The target is the MLPTv-like winged helix-turn-helix domain-containing protein from Thermoplasma.

Target sequence: MIKGKLENNYDMTDDEVKLLMFIKNHGGKVPLYRIKNESGVKDPEAVLKNLFDYGFAADDKERLGEKIILTNEGEFVGQAIRTREEKERIEKLKKEKKEKIKNRSSAQTQ

Starting minibinder: SIMDGLSPEERERVEKGLKWLRFARNQGVSLEEGKKLLKQKLKFSPKEIKRVVAAFREEMEAEQ

Predicted complex (target, then binder):
Amino acid sequence: MIKGKLENNYDMTDDEVKLLMFIKNHGGKVPLYRIKNESGVKDPEAVLKNLFDYGFAADDKERLGEKIILTNEGEFVGQAIRTREEKERIEKLKKEKKEKIKNRSSAQTQ
Amino acid sequence: SIMDGLSPEERERVEKGLKWLRFARNQGVSLEEGKKLLKQKLKFSPKEIKRVVAAFREEMEAEQ
């Protein structure tokens, strides 16, 4: 059970989010060597340990510790973050499109 | 309170769901999407989700 994470309602660091989303973007299961070599996180072992401590990631028990999985809780967190990021991306595109239309209208009033 | 009349196990599930809905809210996720995530990722039943949502709304109303 992961009591501390639920009670604290804490925010993850940027690197923790980055690593969690790296695993999620690889289908929720990824070899450890990819985390170390490809995640882009400065200290991937320390960040991964934190994800273990929060209960968002774990060793894949079906293999000899060579793959890291997101737990059900990690999947919940990852999907919530993805939903927020997609919402923000869509709103940014809407703003950029409105600004383009406004600028073209100002330049070509006839 | 919707907690009245629940077994200890049922109360624990509702408290767990509340903590997760608070997290989702802090991420800007709508209540409807939070309910979907409880079902899909944490395997909450429809009955459990109904209880969690009721308790969550009571909590939000009490904060006003």
């Amino acid at each position: 059970m992961i009591k501390g994470k639920l009670e604290n309602n804490y925010d993850m660091t940027d690197d923790e989010v980055k690593l969690l989303m790296f695993i999620k973007n690889h289908g929720g299961k990824v070899p450890l060597y990819r985390i170390k070599n490809e995640s882009g996180v400065k200290d991937p072992e320390a960040v991964l340990k934190n994800l273990f401590d929060y209960g968002f990631a774990a060793d894949d028990k079906e293999r000899l510790g060579e793959k890291i999985i997101l737990t059900n809780e990690g999947e919940f967190v990852g999907q919530a973050i993805r939903t927020r990021e997609e919402k923000e991306r869509i709103e940014k595109l809407k703003k950029e499109k409105k600004e383009k239309i406004k600028n073209r209208s100002s330049a070509q009033t006839q | 309170s919707i907690m009245d009349g629940l077994s200890p196990e049922e109360r624990e599930r509702v408290e767990k769901g509340l903590k997760w809905l608070r997290f989702a809210r802090n991420q800007g996720v709508s209540l409807e999407e939070g309910k979907k995530l409880l079902k899909q990722k944490l395997k909450f039943s429809p009955k459990e989700i109904k209880r969690v949502v009721a308790a969550f709304r009571e909590e939000m109303e009490a904060e006003q």

All structures and outcomes here are computed predictions, and real binding may differ.

Gln27Ile, in the binder's first helix, is predicted to boost binding greatly. The glutamine hydrogen-bonds to target Arg84, whereas isoleucine packs against target Ala80 and Ile81 and still bonds to Arg84 through the backbone. Covering this nonpolar patch probably explains the gain. Binder Glu33 also picks up a hydrogen bond to target Thr83. This candidate becomes the best design so far.

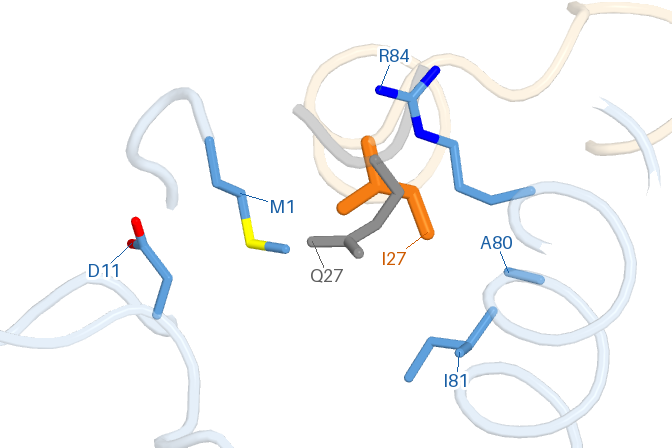
Gln27Ile near target Ala80, Ile81 and Arg84, with the old side chain gray, the new one orange and target residues blue. Only one of the repeated predictions is pictured each time, with dashes for its possible hydrogen bonds; some don't hold up in repeat predictions, and the text doesn't count them.

With Trp20Met added, predicted affinity is higher. The first-helix tryptophan lies against target Phe56, Glu73, Phe76 and Val77, and methionine keeps only Glu73 and Phe76. The pose shifts, bringing binder Lys16, Phe23 and Ala24 against target Glu73, Ile81 and Phe76, respectively. A slimmer, flexible side chain may let the helix settle better. The mutation is kept.

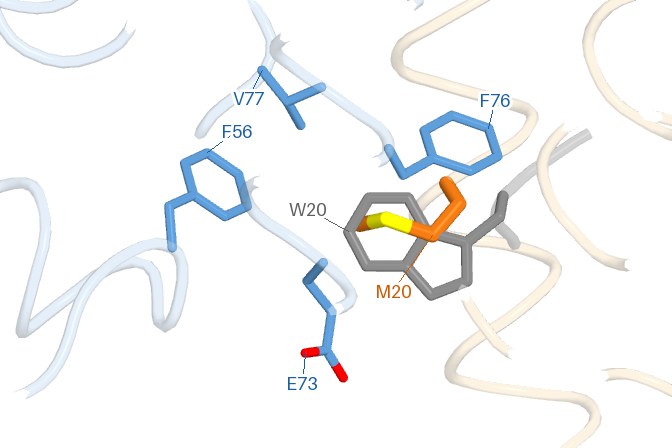
Trp20Met beside target Phe56, Glu73, Phe76 and Val77.

Lys19Thr/Asn26Leu/Glu33Arg underperforms severely in silico. No reliable placement on the target emerges, so the new contacts are unknown. The mutations replace a lysine resting on target Leu6, an asparagine grazing target Tyr10 and the glutamate bonded to target Thr83, and their effects cannot be separated.

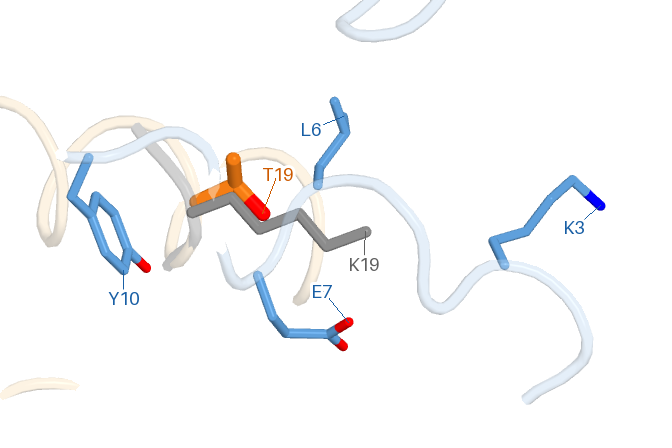
Lys19Thr, overlaid on the earlier design's pose, near target Lys3, Leu6, Glu7 and Tyr10.

Val29Ile, in the loop between the binder's first two helices, is predicted to be harmless but no improvement. Valine touches target Ala80, and isoleucine also reaches Thr83 and Arg84. The extra carbon fits without evident benefit, so valine stays.

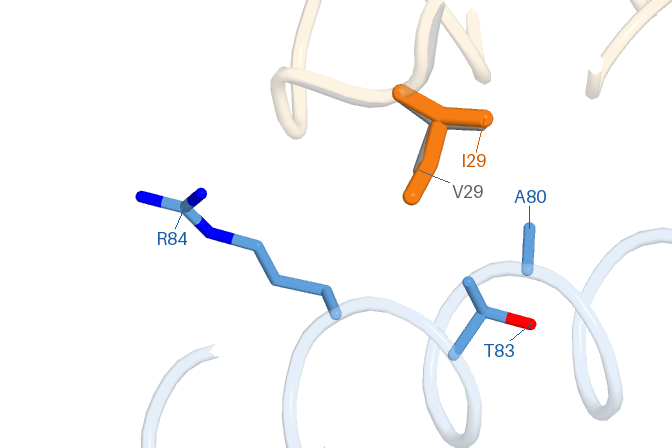
Val29Ile against target Ala80, Thr83 and Arg84.

Leu42Phe, in the second helix, is expected to hurt. Leucine sits against target Asn72 and Phe76, and the ring adds Glu73. However, binder Lys16 stops packing on Glu73, and binder Lys41 leaves target Gln79. The larger side chain may be crowding its neighbors.

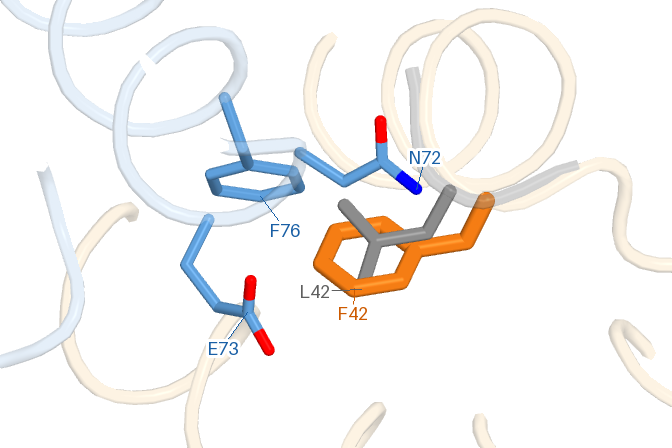
Leu42Phe beside target Asn72, Glu73 and Phe76.

Leu42Trp is predicted to diminish binding sharply. The model finds no convincing complex, consistent with a double ring being too bulky for leucine's place by target Asn72 and Phe76.

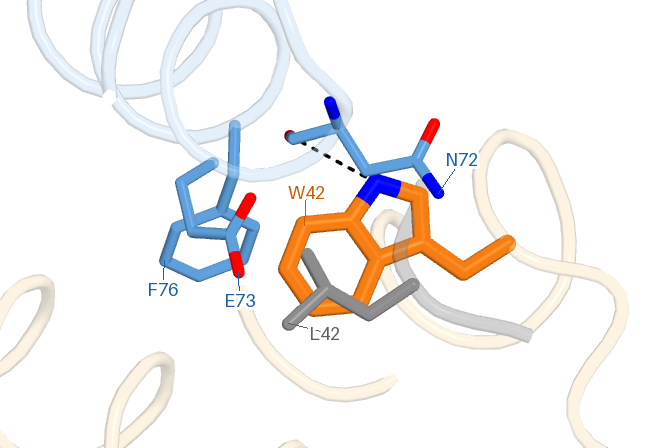
Leu42Trp near target Asn72, Glu73 and Phe76.

Lys16Gly leaves predicted affinity about the same. The first-helix lysine packs against target Glu73 and forms a salt bridge with it, while glycine makes no lasting contact. The ion pair seems dispensable, perhaps because water competes for both charges. The best design so far keeps its lysine.

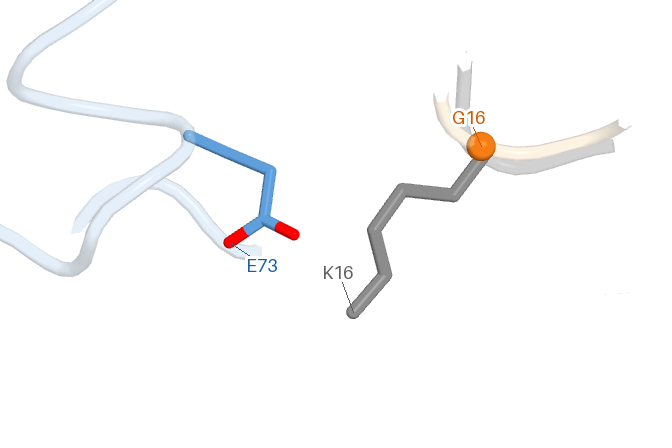
Lys16Gly opposite target Glu73.

Arg22Ser/Leu38Glu/Leu42Phe is predicted to be very harmful. Binder Ser22 touches target Leu6, where arginine had no steady partner. Glu38 retains leucine's contact with target Phe76 but puts a charge against a nonpolar ring, a plausible cost. Phe42, already unfavorable alone, again adds target Glu73. Binder Glu33 loses its bond to target Thr83, and binder Lys41 its contact with target Gln79. How the mutations share the loss is unclear.

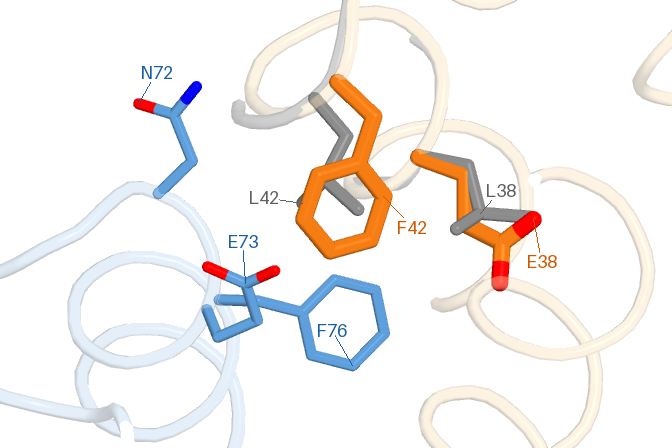
Leu42Phe and Leu38Glu with target Asn72, Glu73 and Phe76.

Asn26Asp is predicted to be neutral and is not kept. This first-helix asparagine only brushes target Tyr10, and aspartate is just as loosely engaged with target Lys5 and Asn8. The position seems too peripheral for the added charge to matter.

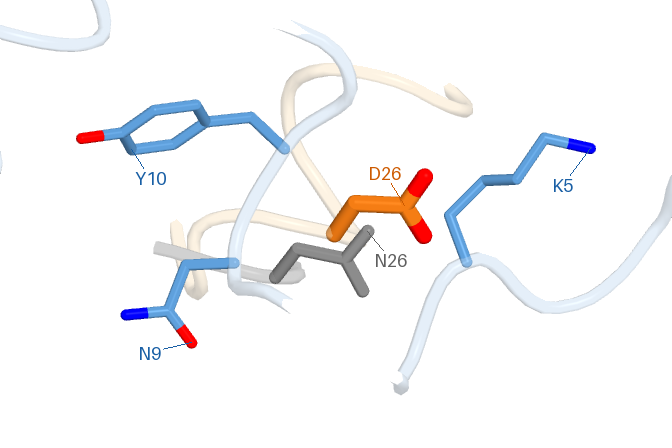
Asn26Asp near target Lys5, Asn9 and Tyr10.

For Phe23Tyr/Glu33Gln/Leu42Phe, predicted affinity is far lower, and the binder's placement is uncertain. Tyrosine adds a hydroxyl to a ring that lay on nonpolar target Val77 and Ile81, glutamine removes the charge from the partner of target Thr83, and the unfavorable Phe42 returns. Any of these could contribute.

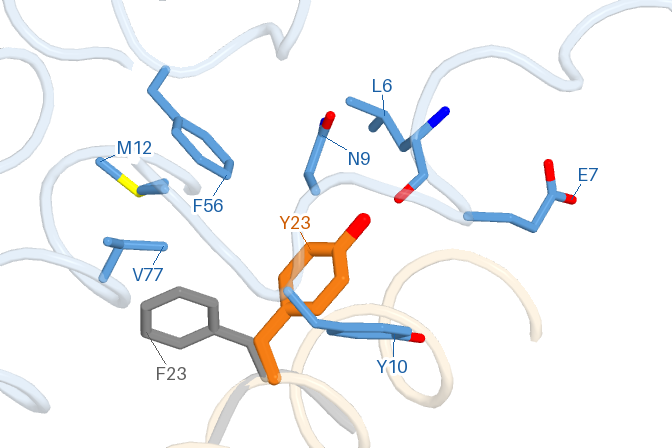
Phe23Tyr, overlaid on the earlier design's pose, near target Leu6, Tyr10, Met12, Phe56 and Val77.

Ile27Phe strongly underperforms in silico. The ring keeps target Ile81 and reaches Met12, Val17, Val77 and Arg84, but gives up Ala80. Meanwhile binder Phe23 trades target Ile81 for Phe56, binder Lys16 stops packing on target Glu73, and binder Glu33 loses its bond to target Thr83. Although it touches more residues, the ring appears to disturb the surrounding fit.

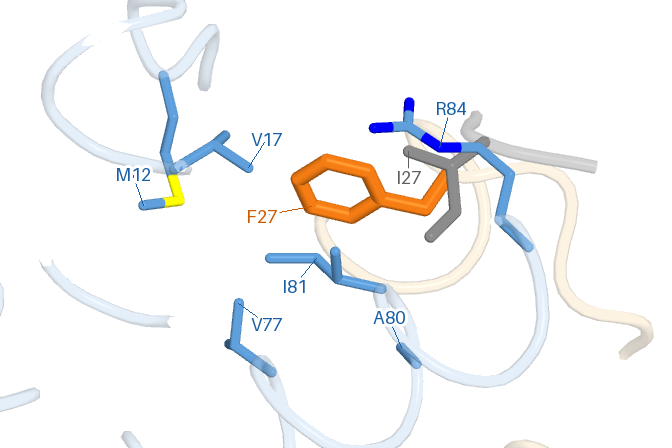
Ile27Phe among target Met12, Val17, Val77, Ala80, Ile81 and Arg84.

Leu42Tyr is expected to hurt badly, with no dependable binding pose. Like phenylalanine and tryptophan, tyrosine does worse than leucine, suggesting that the site by target Asn72 and Phe76 has little room for a ring.

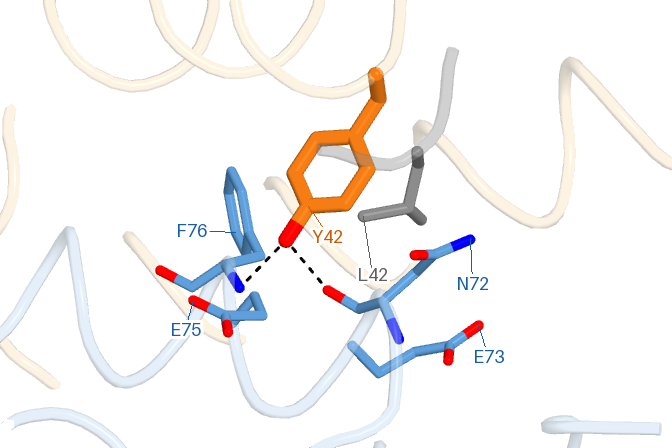
Leu42Tyr near target Asn72, Glu73, Glu75 and Phe76.

Leu18Met/Arg22Ala/Val29Ile makes little difference to predicted affinity. Binder positions 18 and 22, previously without stable contacts, now touch target Leu6, and Ile29 again extends from target Ala80 to Thr83 and Arg84. In a shifted pose, binder Phe56 also meets target Leu6, and binder Glu59 forms a salt bridge with target Lys5, while binder Glu33 loses its bond to target Thr83. The changes bring no net gain and are dropped.

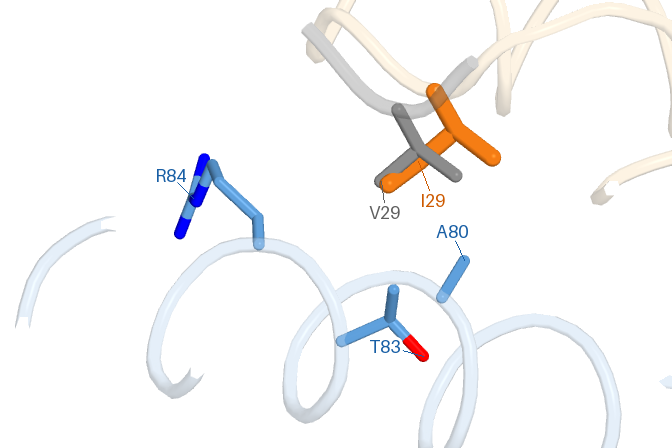
Val29Ile, from the triple mutant, against target Ala80, Thr83 and Arg84.

Lys19Gln/Phe23Ile/Lys41Phe outperforms the best design so far in silico. Gln19 gives up lysine's contact with target Leu6, and Ile23 takes it over, leaving the Val77 and Ile81 that phenylalanine covered. In the second helix, Phe41 packs on target Glu75, Phe76 and Gln79 as lysine did, but without a positive charge near target Lys24. Relieving that repulsion may help, though no mutation is tested alone. Binder Val29 gains target Thr83 and Arg84, while binder Leu42 loses target Phe76. All three mutations carry forward.

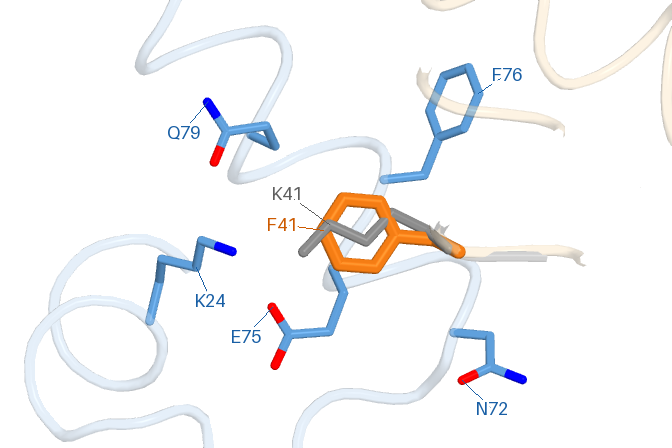
Lys41Phe with target Lys24, Asn72, Glu75, Phe76 and Gln79.

Lys16Glu/Ile23Glu/Leu42Phe is predicted to diminish binding greatly, and the binder docks differently. Glu16 pairs with target Arg84 in place of Glu73. Glu23 leaves target Leu6 to touch Gln79 and hydrogen-bond to Thr83. Phe42 moves from target Asn72 and Glu73 to Val77, Ala80, Ile81 and Arg84. In the old pose, Glu16 would face a like charge and Glu23 a nonpolar partner, which, together with the ring at 42, may explain the move.

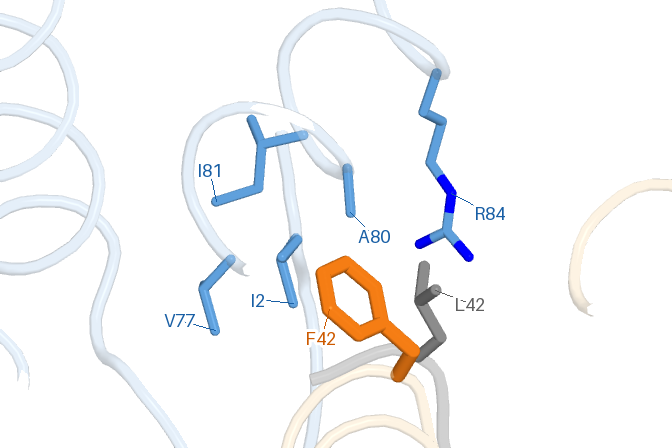
Leu42Phe near target Val77, Ala80, Ile81 and Arg84, with the old binder overlaid on the new pose.

Ala24Glu, in the first helix, is predicted to be harmful. Both side chains contact target Phe76, but glutamate brings bulk and charge to an aromatic surface, probably shedding water without gaining a charged partner. Alanine stays.

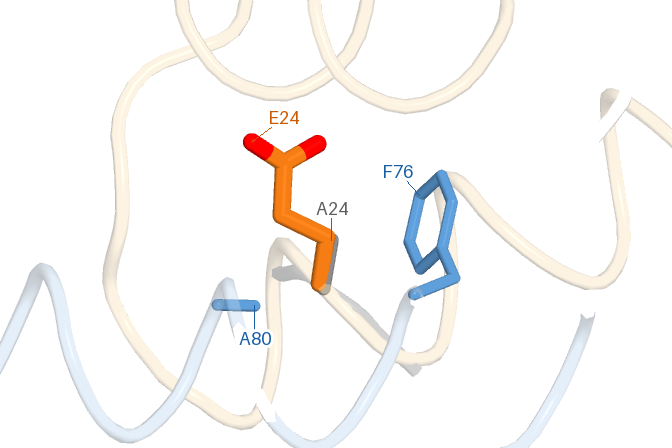
Ala24Glu beside target Phe76 and Ala80.

The best design overall carries Lys19Gln/Trp20Met/Phe23Ile/Gln27Ile/Lys41Phe. Its interface is modelled with confidence, and its predicted affinity is far higher than that of the starting binder.

Final sequence: SIMDGLSPEERERVEKGLQMLRIARNIGVSLEEGKKLLKQFLKFSPKEIKRVVAAFREEMEAEQ

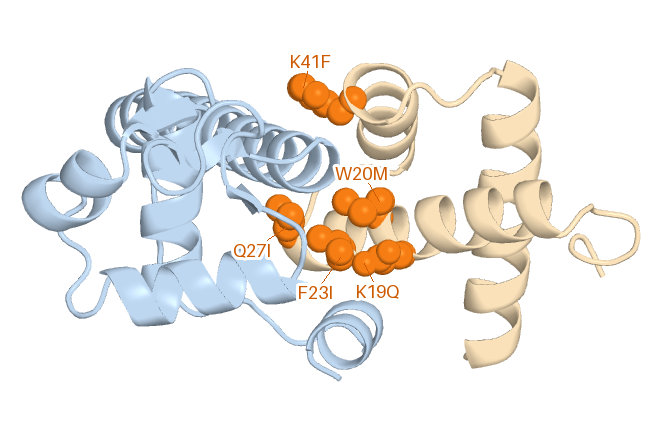
The whole final complex, with the target pale blue, the binder pale orange and the side chains that differ from the start as orange spheres.

The predictions favor a mostly nonpolar face against the target helix running from Asn72 to Arg84. Target Phe76 is central, surrounded by binder Met20, Ala24, Leu37, Leu38 and Phe41, while binder Ile27, Val29 and Leu37 cover target Ala80. Moderate, nonaromatic side chains do best at three binder positions: methionine at 20, isoleucine at 27 and leucine at 42. Position 24 prefers alanine to glutamate, and 29 accepts valine or isoleucine. Phe41, and Ile23 against target Leu6, are supported only as a set with Gln19.

Polar contacts look less decisive. Binder Glu33 bonds to target Thr83 but is never tested alone, and binder Lys16 can give up its salt bridge at little predicted cost. The predictions argue against aromatic rings at binder positions 27 and 42, against glutamate facing target Phe76, and against assuming that more contacts make a better design.